Student: The target is cyanophage baseplate Pam3 plug gp18 domain-containing protein.

Target sequence: MAVYNIDVAGIDTAYETISVVLEAQSYEMTFQYNPRDESWYLYFGLPNLAPIFKTKITNGTDILRKYRAYEDVPKGSLFITDLQKVNGRMDRDGFSSGRFSLTYVDESSRLLIQEL

Starting minibinder: GKKKVEEFRVKAEDALAALAALLTLIAQEQGIPSLEQLLFSDKDGSVRKEKDKDGKVARATARMADYLVELEREPLDDDGIYNIRITVYDLNQ

Modelled complex:
């Protein structure tokens, strides 16, 4: 059973890409802040390839749930945690300020919890 | 020994998100470097399942570094809500 904290503190611009390793495979995550709707968006994919999907990041929602059937998407779950416990709006500085953490729950842990 | 350090209840549909948030907050509060140090392989026997009389998983226990996390299915409450009890034990004396 594995729960990973993904280091997002370096995301201090409105458009930034990081590399992560999940379940022994490399991925790219691009974070984009849209000031028109005051929301963060995630582009998720394989390294150096077009993103597999784009989605709006919502606190408390499993980001991967709708895309898990895709061949190259990891089978775990991905969550944002608001470490300051404030009401749900995501601000532009939320990652760099340390307000938000990004957590991956591996496939075996997800399946264990969902069997309950 | 073990010492209970946290216990709470969530709706079953929220259990996964609640566990992720709980482990992140525990790591921050206890000064644990990262969640990666709370992780165990299933192959080392760190995960156990207990089934009810109908063969459905009723309780799951996982060891994560120096912590034991227990998830237990509860009967429907008075409002008809299906809840999961989450308990965290510190395995250091």

Tutor: All structures and outcomes here are computed predictions, not measurements.

Student: Round one is A17L/A58L. The binder's A17, in helix 1, rests on target F79, and its A58, in strand 3, grazes target L116. What's the verdict?

Tutor: Very unfavourable, with much weaker predicted binding and no reliable pose. The leucines may be too bulky, though either could be responsible. The start remains the running best.

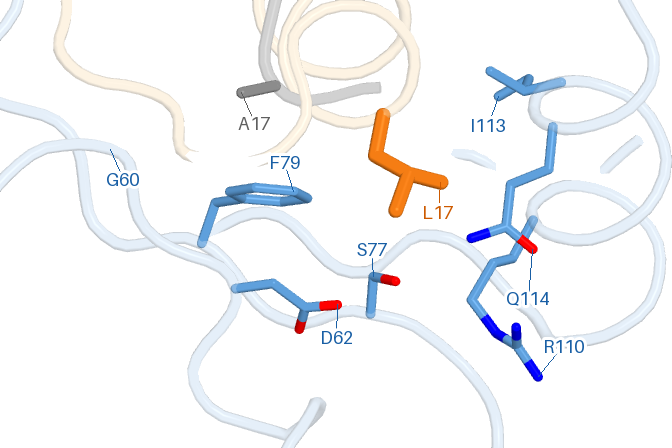
A17L near target F79, R110 and I113, with the old side chain gray, the new one orange and target residues blue. Each close-up shows one of several predicted models, with close polar atoms joined by dashes; the text follows the consensus of the predictions, so the two can differ.

Student: In a binder loop, L39 lies against target A2 and F40 brushes target M1. Does L39F/F40A improve or worsen binding?

Tutor: Worsens it, in the prediction. The binder's placement becomes uncertain, so contacts can't tell us whether adding one ring or removing the other matters more.

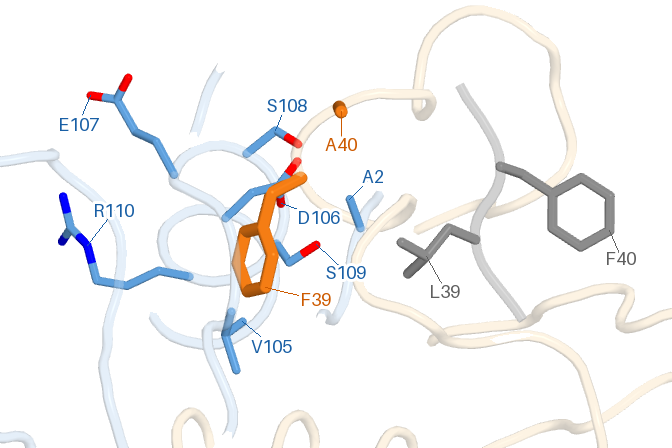
L39F/F40A overlaid on the earlier pose, near target A2 and V105 through R110.

Student: I'm worried A20L/V57A might wreck binding. Binder A20, in helix 1, sits against target F79 and T103, while loop residue V57 meets target E115 and L116. Should I be?

Tutor: Yes, binding is predicted to worsen sharply, with no dependable pose. Leucine may crowd the target's strands, or alanine may give up useful packing on its helix.

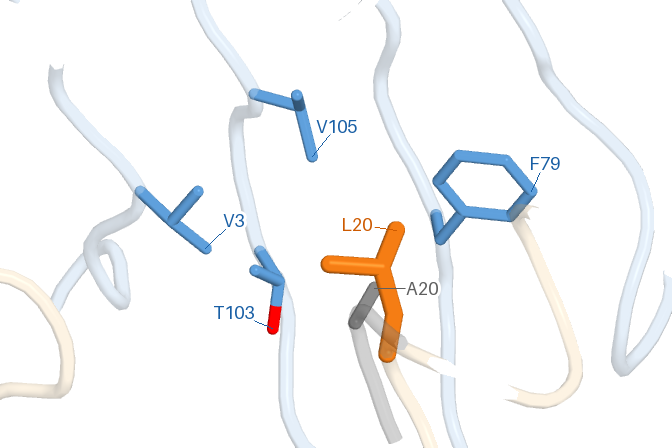
A20L beside target V3, F79, T103 and V105.

Student: What's the verdict on A15W/M64P? Binder A15, in helix 1, just reaches target I113; M64, in strand 3, has no lasting target contact.

Tutor: Strongly unfavourable for predicted binding, and the complex is unresolved. Proline lacks the backbone hydrogen that strands use for pairing, so it may disturb the binder's fold. The large tryptophan could also interfere.

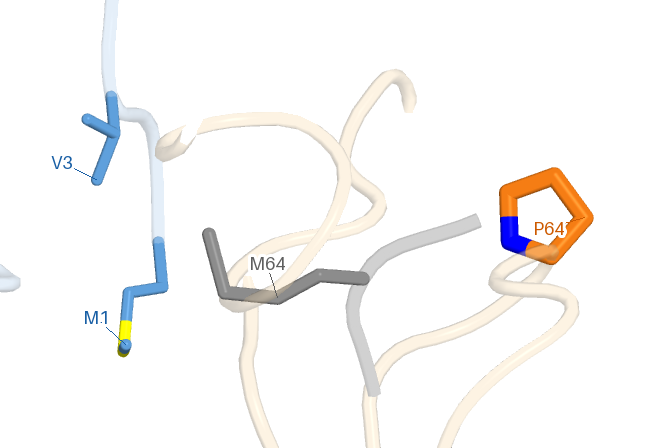
M64P overlaid on the earlier pose, with target M1 and V3.

Student: The binder's loop residue D42 has no stable partner on the target, and its R59, in strand 3, skims target L116. Does D42L/R59M help or hurt?

Tutor: It's predicted to hurt a great deal, and no clear pose emerges. Both swaps trade charge for a hydrophobic side chain, which may suit these sites poorly, but the old contacts don't explain the drop.

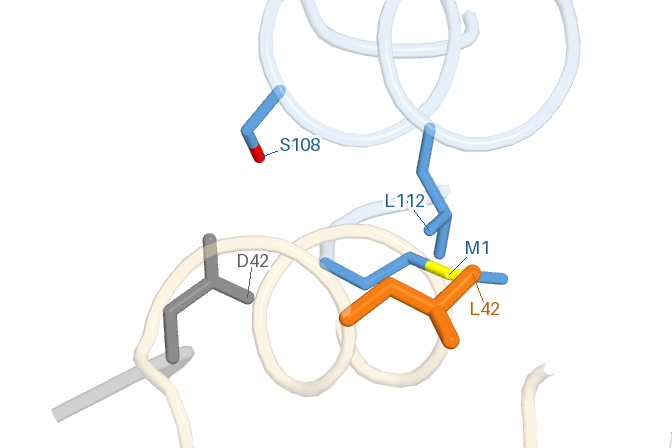
D42L overlaid on the earlier pose, with target M1, S108 and L112.

Student: Should I worry about L19Y/D42F/L71V? Besides that loop aspartate, it changes binder L19, in helix 1 against target I113, and L71, in strand 4 against target L116.

Tutor: Yes, expect much weaker binding, with no trustworthy pose. Both leucines meet hydrophobic side chains on the target's terminal helix. Tyrosine may be too large there and valine too short, though no swap is isolated.

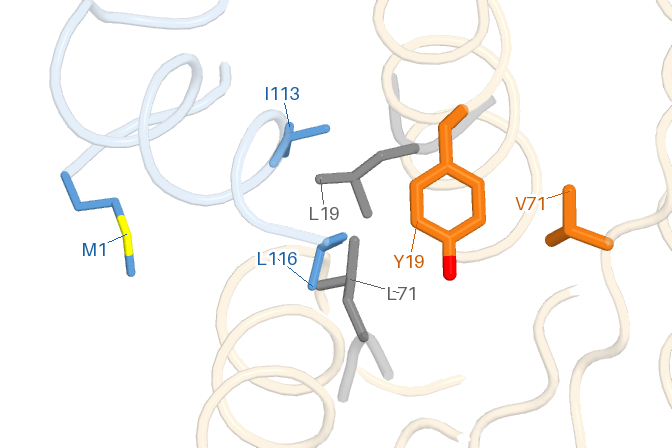
L19Y and L71V with target M1, I113 and L116.

Student: Binder T24, in helix 1, hydrogen-bonds to target T103. Binder V47, in strand 2, grazes target L112, and D42 holds nothing steadily. What's the verdict on T24N/D42T/V47L?

Tutor: Unfavourable, with weaker predicted binding and uncertain docking. Asparagine is polar too, but its different reach might spoil threonine's hydrogen bond. The other swaps could contribute.

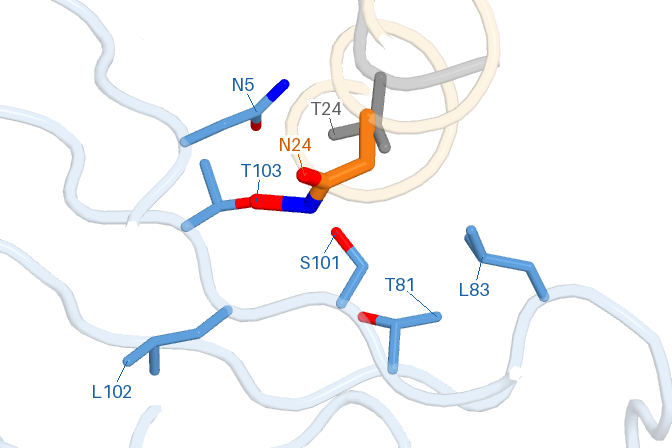
T24N among target N5, T81, L83, S101 and T103.

Student: Binder L71 and I84, in strands 4 and 5, both press against target L116. Can you tell me whether L71F/I84V improves or worsens binding?

Tutor: Worsens it, as modelled, leaving no convincing pose. Both positions stay hydrophobic, which suggests that shape matters too, either around target L116 or within the binder.

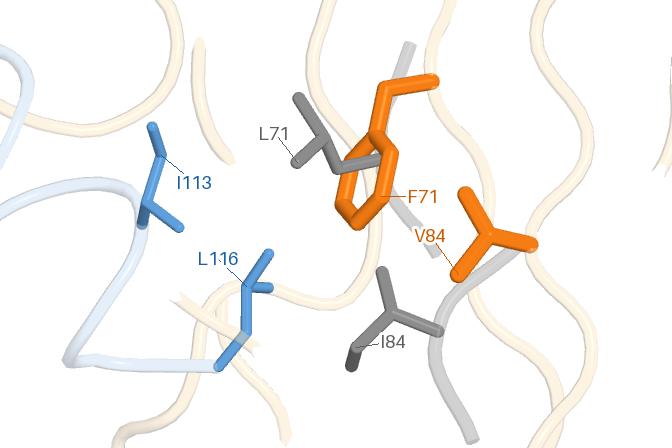
L71F/I84V overlaid on the earlier pose, near target I113 and L116.

Student: A17T changes only the binder alanine facing target F79. Should I be concerned?

Tutor: Yes, binding is predicted to worsen, and the placement is unreliable. Threonine adds a branch and a hydroxyl where a small methyl group probably fits the aromatic ring better.

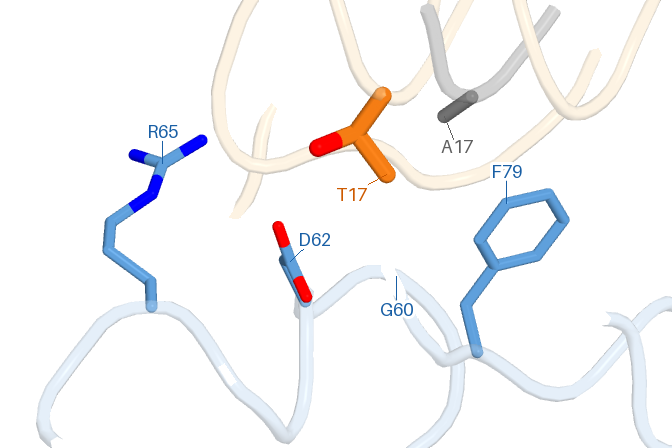
A17T with target G60, D62, R65 and F79.

Student: What's the verdict on L16F/L25F/L71F? In binder helix 1, L16 touches target F79, R110 and I113, and L25 touches target L83. Binder L71 meets target L116.

Tutor: Very unfavourable: predicted binding falls steeply, without a settled pose. Rigid rings may not fit where the leucines do, but we can't single one out.

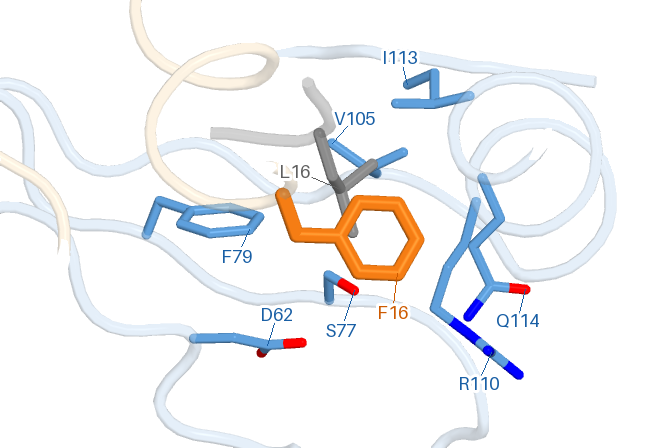
L16F amid target F79, V105, R110 and I113.

Student: Does A17V/L71Y/Y82N improve or worsen things? Binder A17 faces target F79, while L71 and loop residue Y82 both lean on target L116.

Tutor: It greatly worsens predicted binding, and the pose is in doubt. Valine may crowd target F79 while the other swaps disturb the packing around L116.

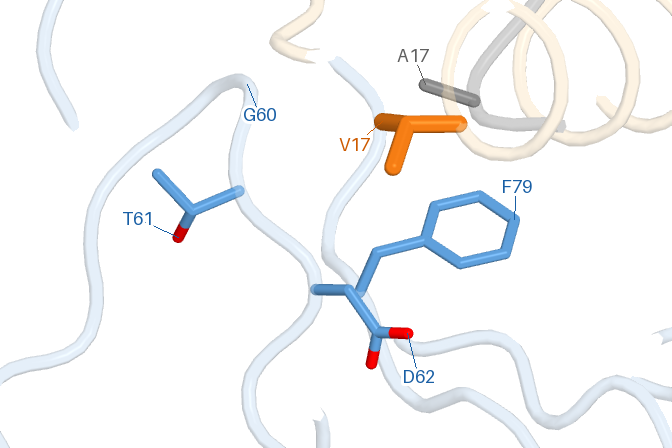
A17V near target G60, T61, D62 and F79.

Student: A17M alone puts a flexible side chain in place of that alanine against target F79. Should I be worried?

Tutor: Yes, binding is predicted to be far weaker, with no credible pose. Methionine is hydrophobic and unbranched, so lack of room is the likeliest explanation.

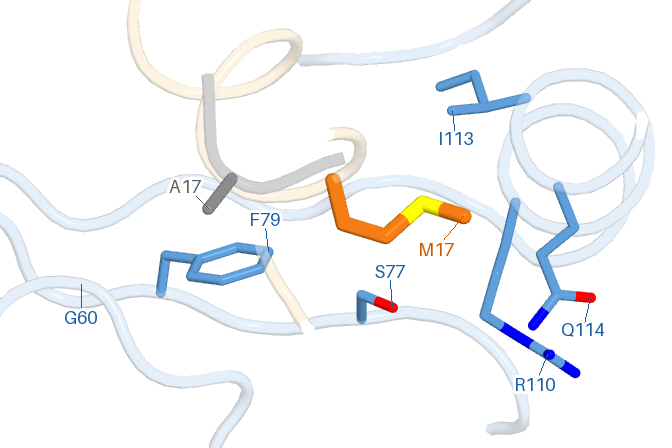
A17M with target S77, F79, R110 and I113.

Student: What's the verdict on D42G/Y82I? In the binder's loops, D42 lacks a steady target contact and Y82 rests on target L116.

Tutor: Neutral. Predicted binding is about unchanged. Binder I82 loses the contact, while G42 brushes target M1 and V47 settles against it. These shifts may offset each other. The start is still the running best.

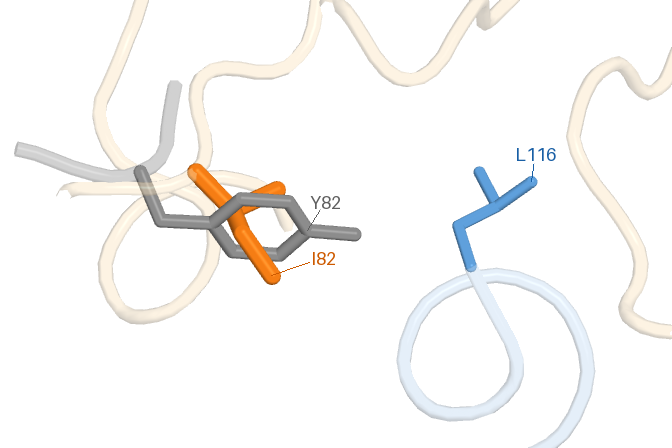
Y82I with target L116.

Student: Binder A17 touches target F79, V57 touches target E115 and L116, and I84 also meets L116. Does A17G/V57S/I84N help or hurt?

Tutor: It hurts predicted binding, and the arrangement is unclear. Every swap removes nonpolar surface, and glycine can loosen a helix, so the cause may be shared.

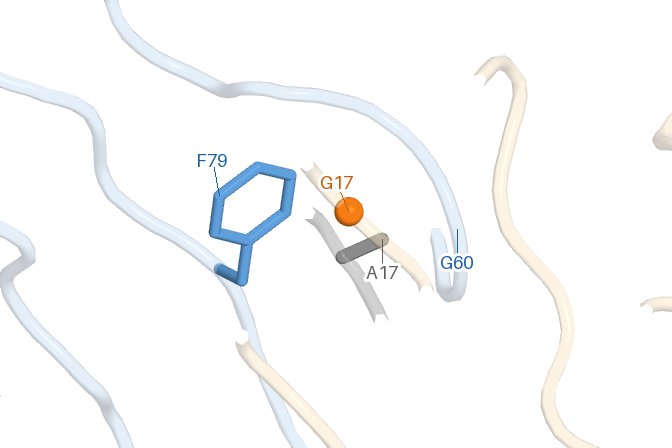
A17G beside target G60 and F79.

Student: I'm worried about L16V, which shortens the binder leucine against target F79, R110 and I113. Should I be?

Tutor: No, it's predicted to enhance binding, and it becomes the running best. V16 keeps those partners and adds target V105. Binder T24 also gains packing with target T81, and V47 with target M1. The shorter side chain may let the helix seat a little differently.

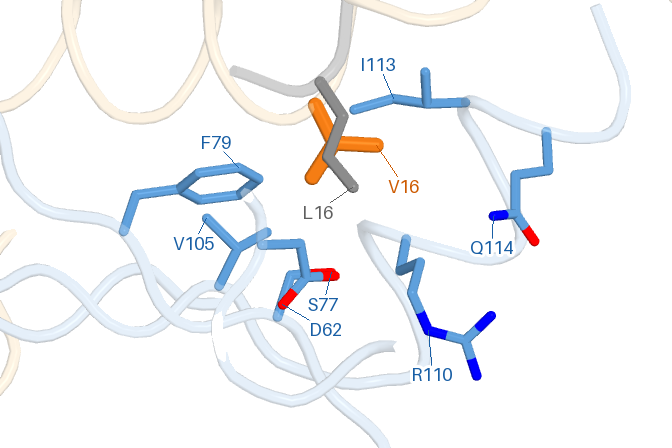
L16V among target F79, V105, R110 and I113.

Student: What's the verdict on V16L/A60L/Y82R? It undoes that swap, giving up the valine against target F79, V105, R110 and I113. In the running best, A60 in strand 3 meets target L112, and Y82 has no persistent contact.

Tutor: Favourable: predicted binding improves, making this the running best. Binder L60 spans target L112, I113 and L116, R82 only grazes L116, and L16 keeps valine's partners except V105. Binder T24 gains a hydrogen bond to target N5, and F40 meets target V3. Packing is lost between binder T24, L25 and V47 and target T81, K85 and L112, respectively.

Leucine 60 plausibly fills space along the target helix that alanine can't reach, but the swaps come together, so the credit is uncertain.

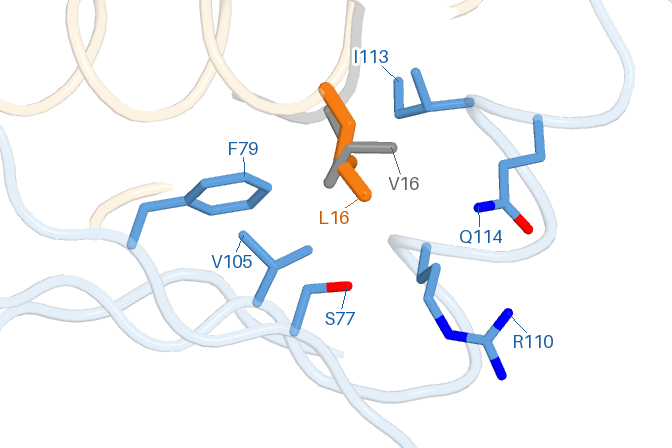
V16L with target F79, V105, R110 and I113.

Student: Binder L23, in helix 1, lies against target V3, while A62, in strand 3, has no regular target partner. Does L23S/A62F improve or worsen binding?

Tutor: Improves it, by prediction, and both swaps join the running best. S23 still touches target V3, and F62 reaches target M1. Binder T24 adds a hydrogen bond to target S101, L35 meets target I6, and L71 meets target I113. An aromatic ring suits methionine, and serine may make room for the start of the target chain, though neither effect is isolated.

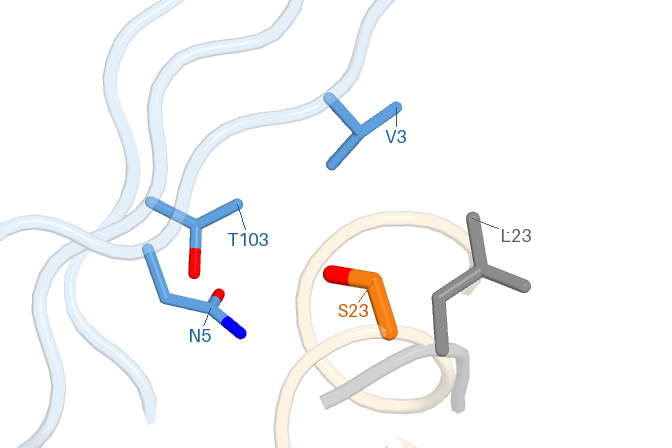
L23S near target V3, N5 and T103.

Student: Should I worry about L39K/K51I/V57E? Binder L39 now shares a backbone hydrogen bond with target V3, K51 in strand 2 has no consistent contact, and V57 rests on target E115.

Tutor: Yes, binding is predicted to worsen, so the running best stands. K39 only skims target A2, V3 and Y4, and I51 still has no steady partner. E57 touches target L116 but brings its negative charge near E115. Binder L35 loses its backbone bond to target N5 and its packing with I6, and K49 comes off target L112. Charge repulsion and a loosened loop probably both contribute.

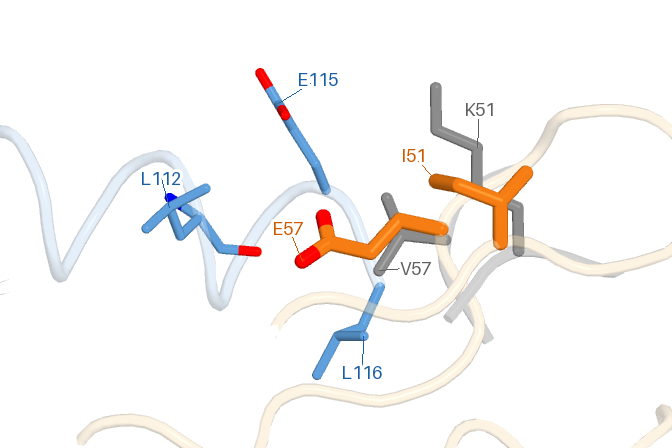
V57E and K51I with target L112, E115 and L116.

Student: Which design comes out best overall?

Tutor: The one carrying L23S/A60L/A62F/Y82R. It's predicted to bind far better than the start, with a confidently modelled interface.

Its sequence: GKKKVEEFRVKAEDALAALAALSTLIAQEQGIPSLEQLLFSDKDGSVRKEKDKDGKVARLTFRMADYLVELEREPLDDDGIRNIRITVYDLNQ

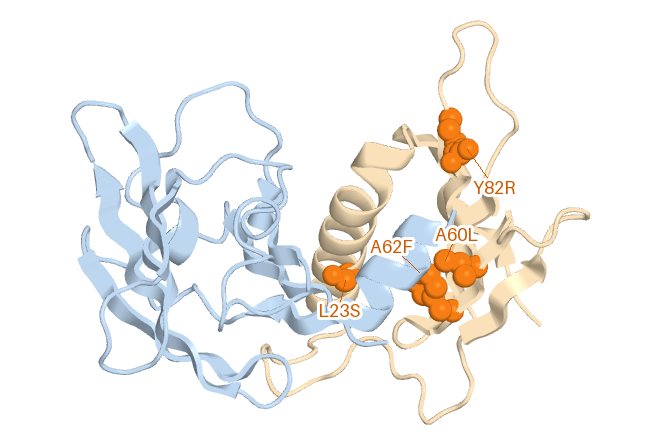
The whole final complex, with the target pale blue, the binder pale orange and side chains that differ from the start as orange spheres.

Student: So what does this target want from a binder?

Tutor: The predictions favor a close fit of binder helix 1 against target F79: leucine or valine at 16, and alanine at 17 and probably 20. Threonine at 24 supplies hydrogen bonds to target N5, S101 and T103.

They also favor aliphatic side chains around target L112, I113 and L116, supplied by binder L19, L60, L71 and I84, with K49 forming a salt bridge to target E115. At the other end of the target chain, binder L35 and L39 make backbone hydrogen bonds to N5 and V3, while binder F40, V47 and F62 gather around M1.

The clearest thing to avoid is a larger residue at binder position 17. Combined swaps also argue, less directly, against rings at 71, proline in strand 3, negative charge beside target E115, and disturbing the loop around binder L39.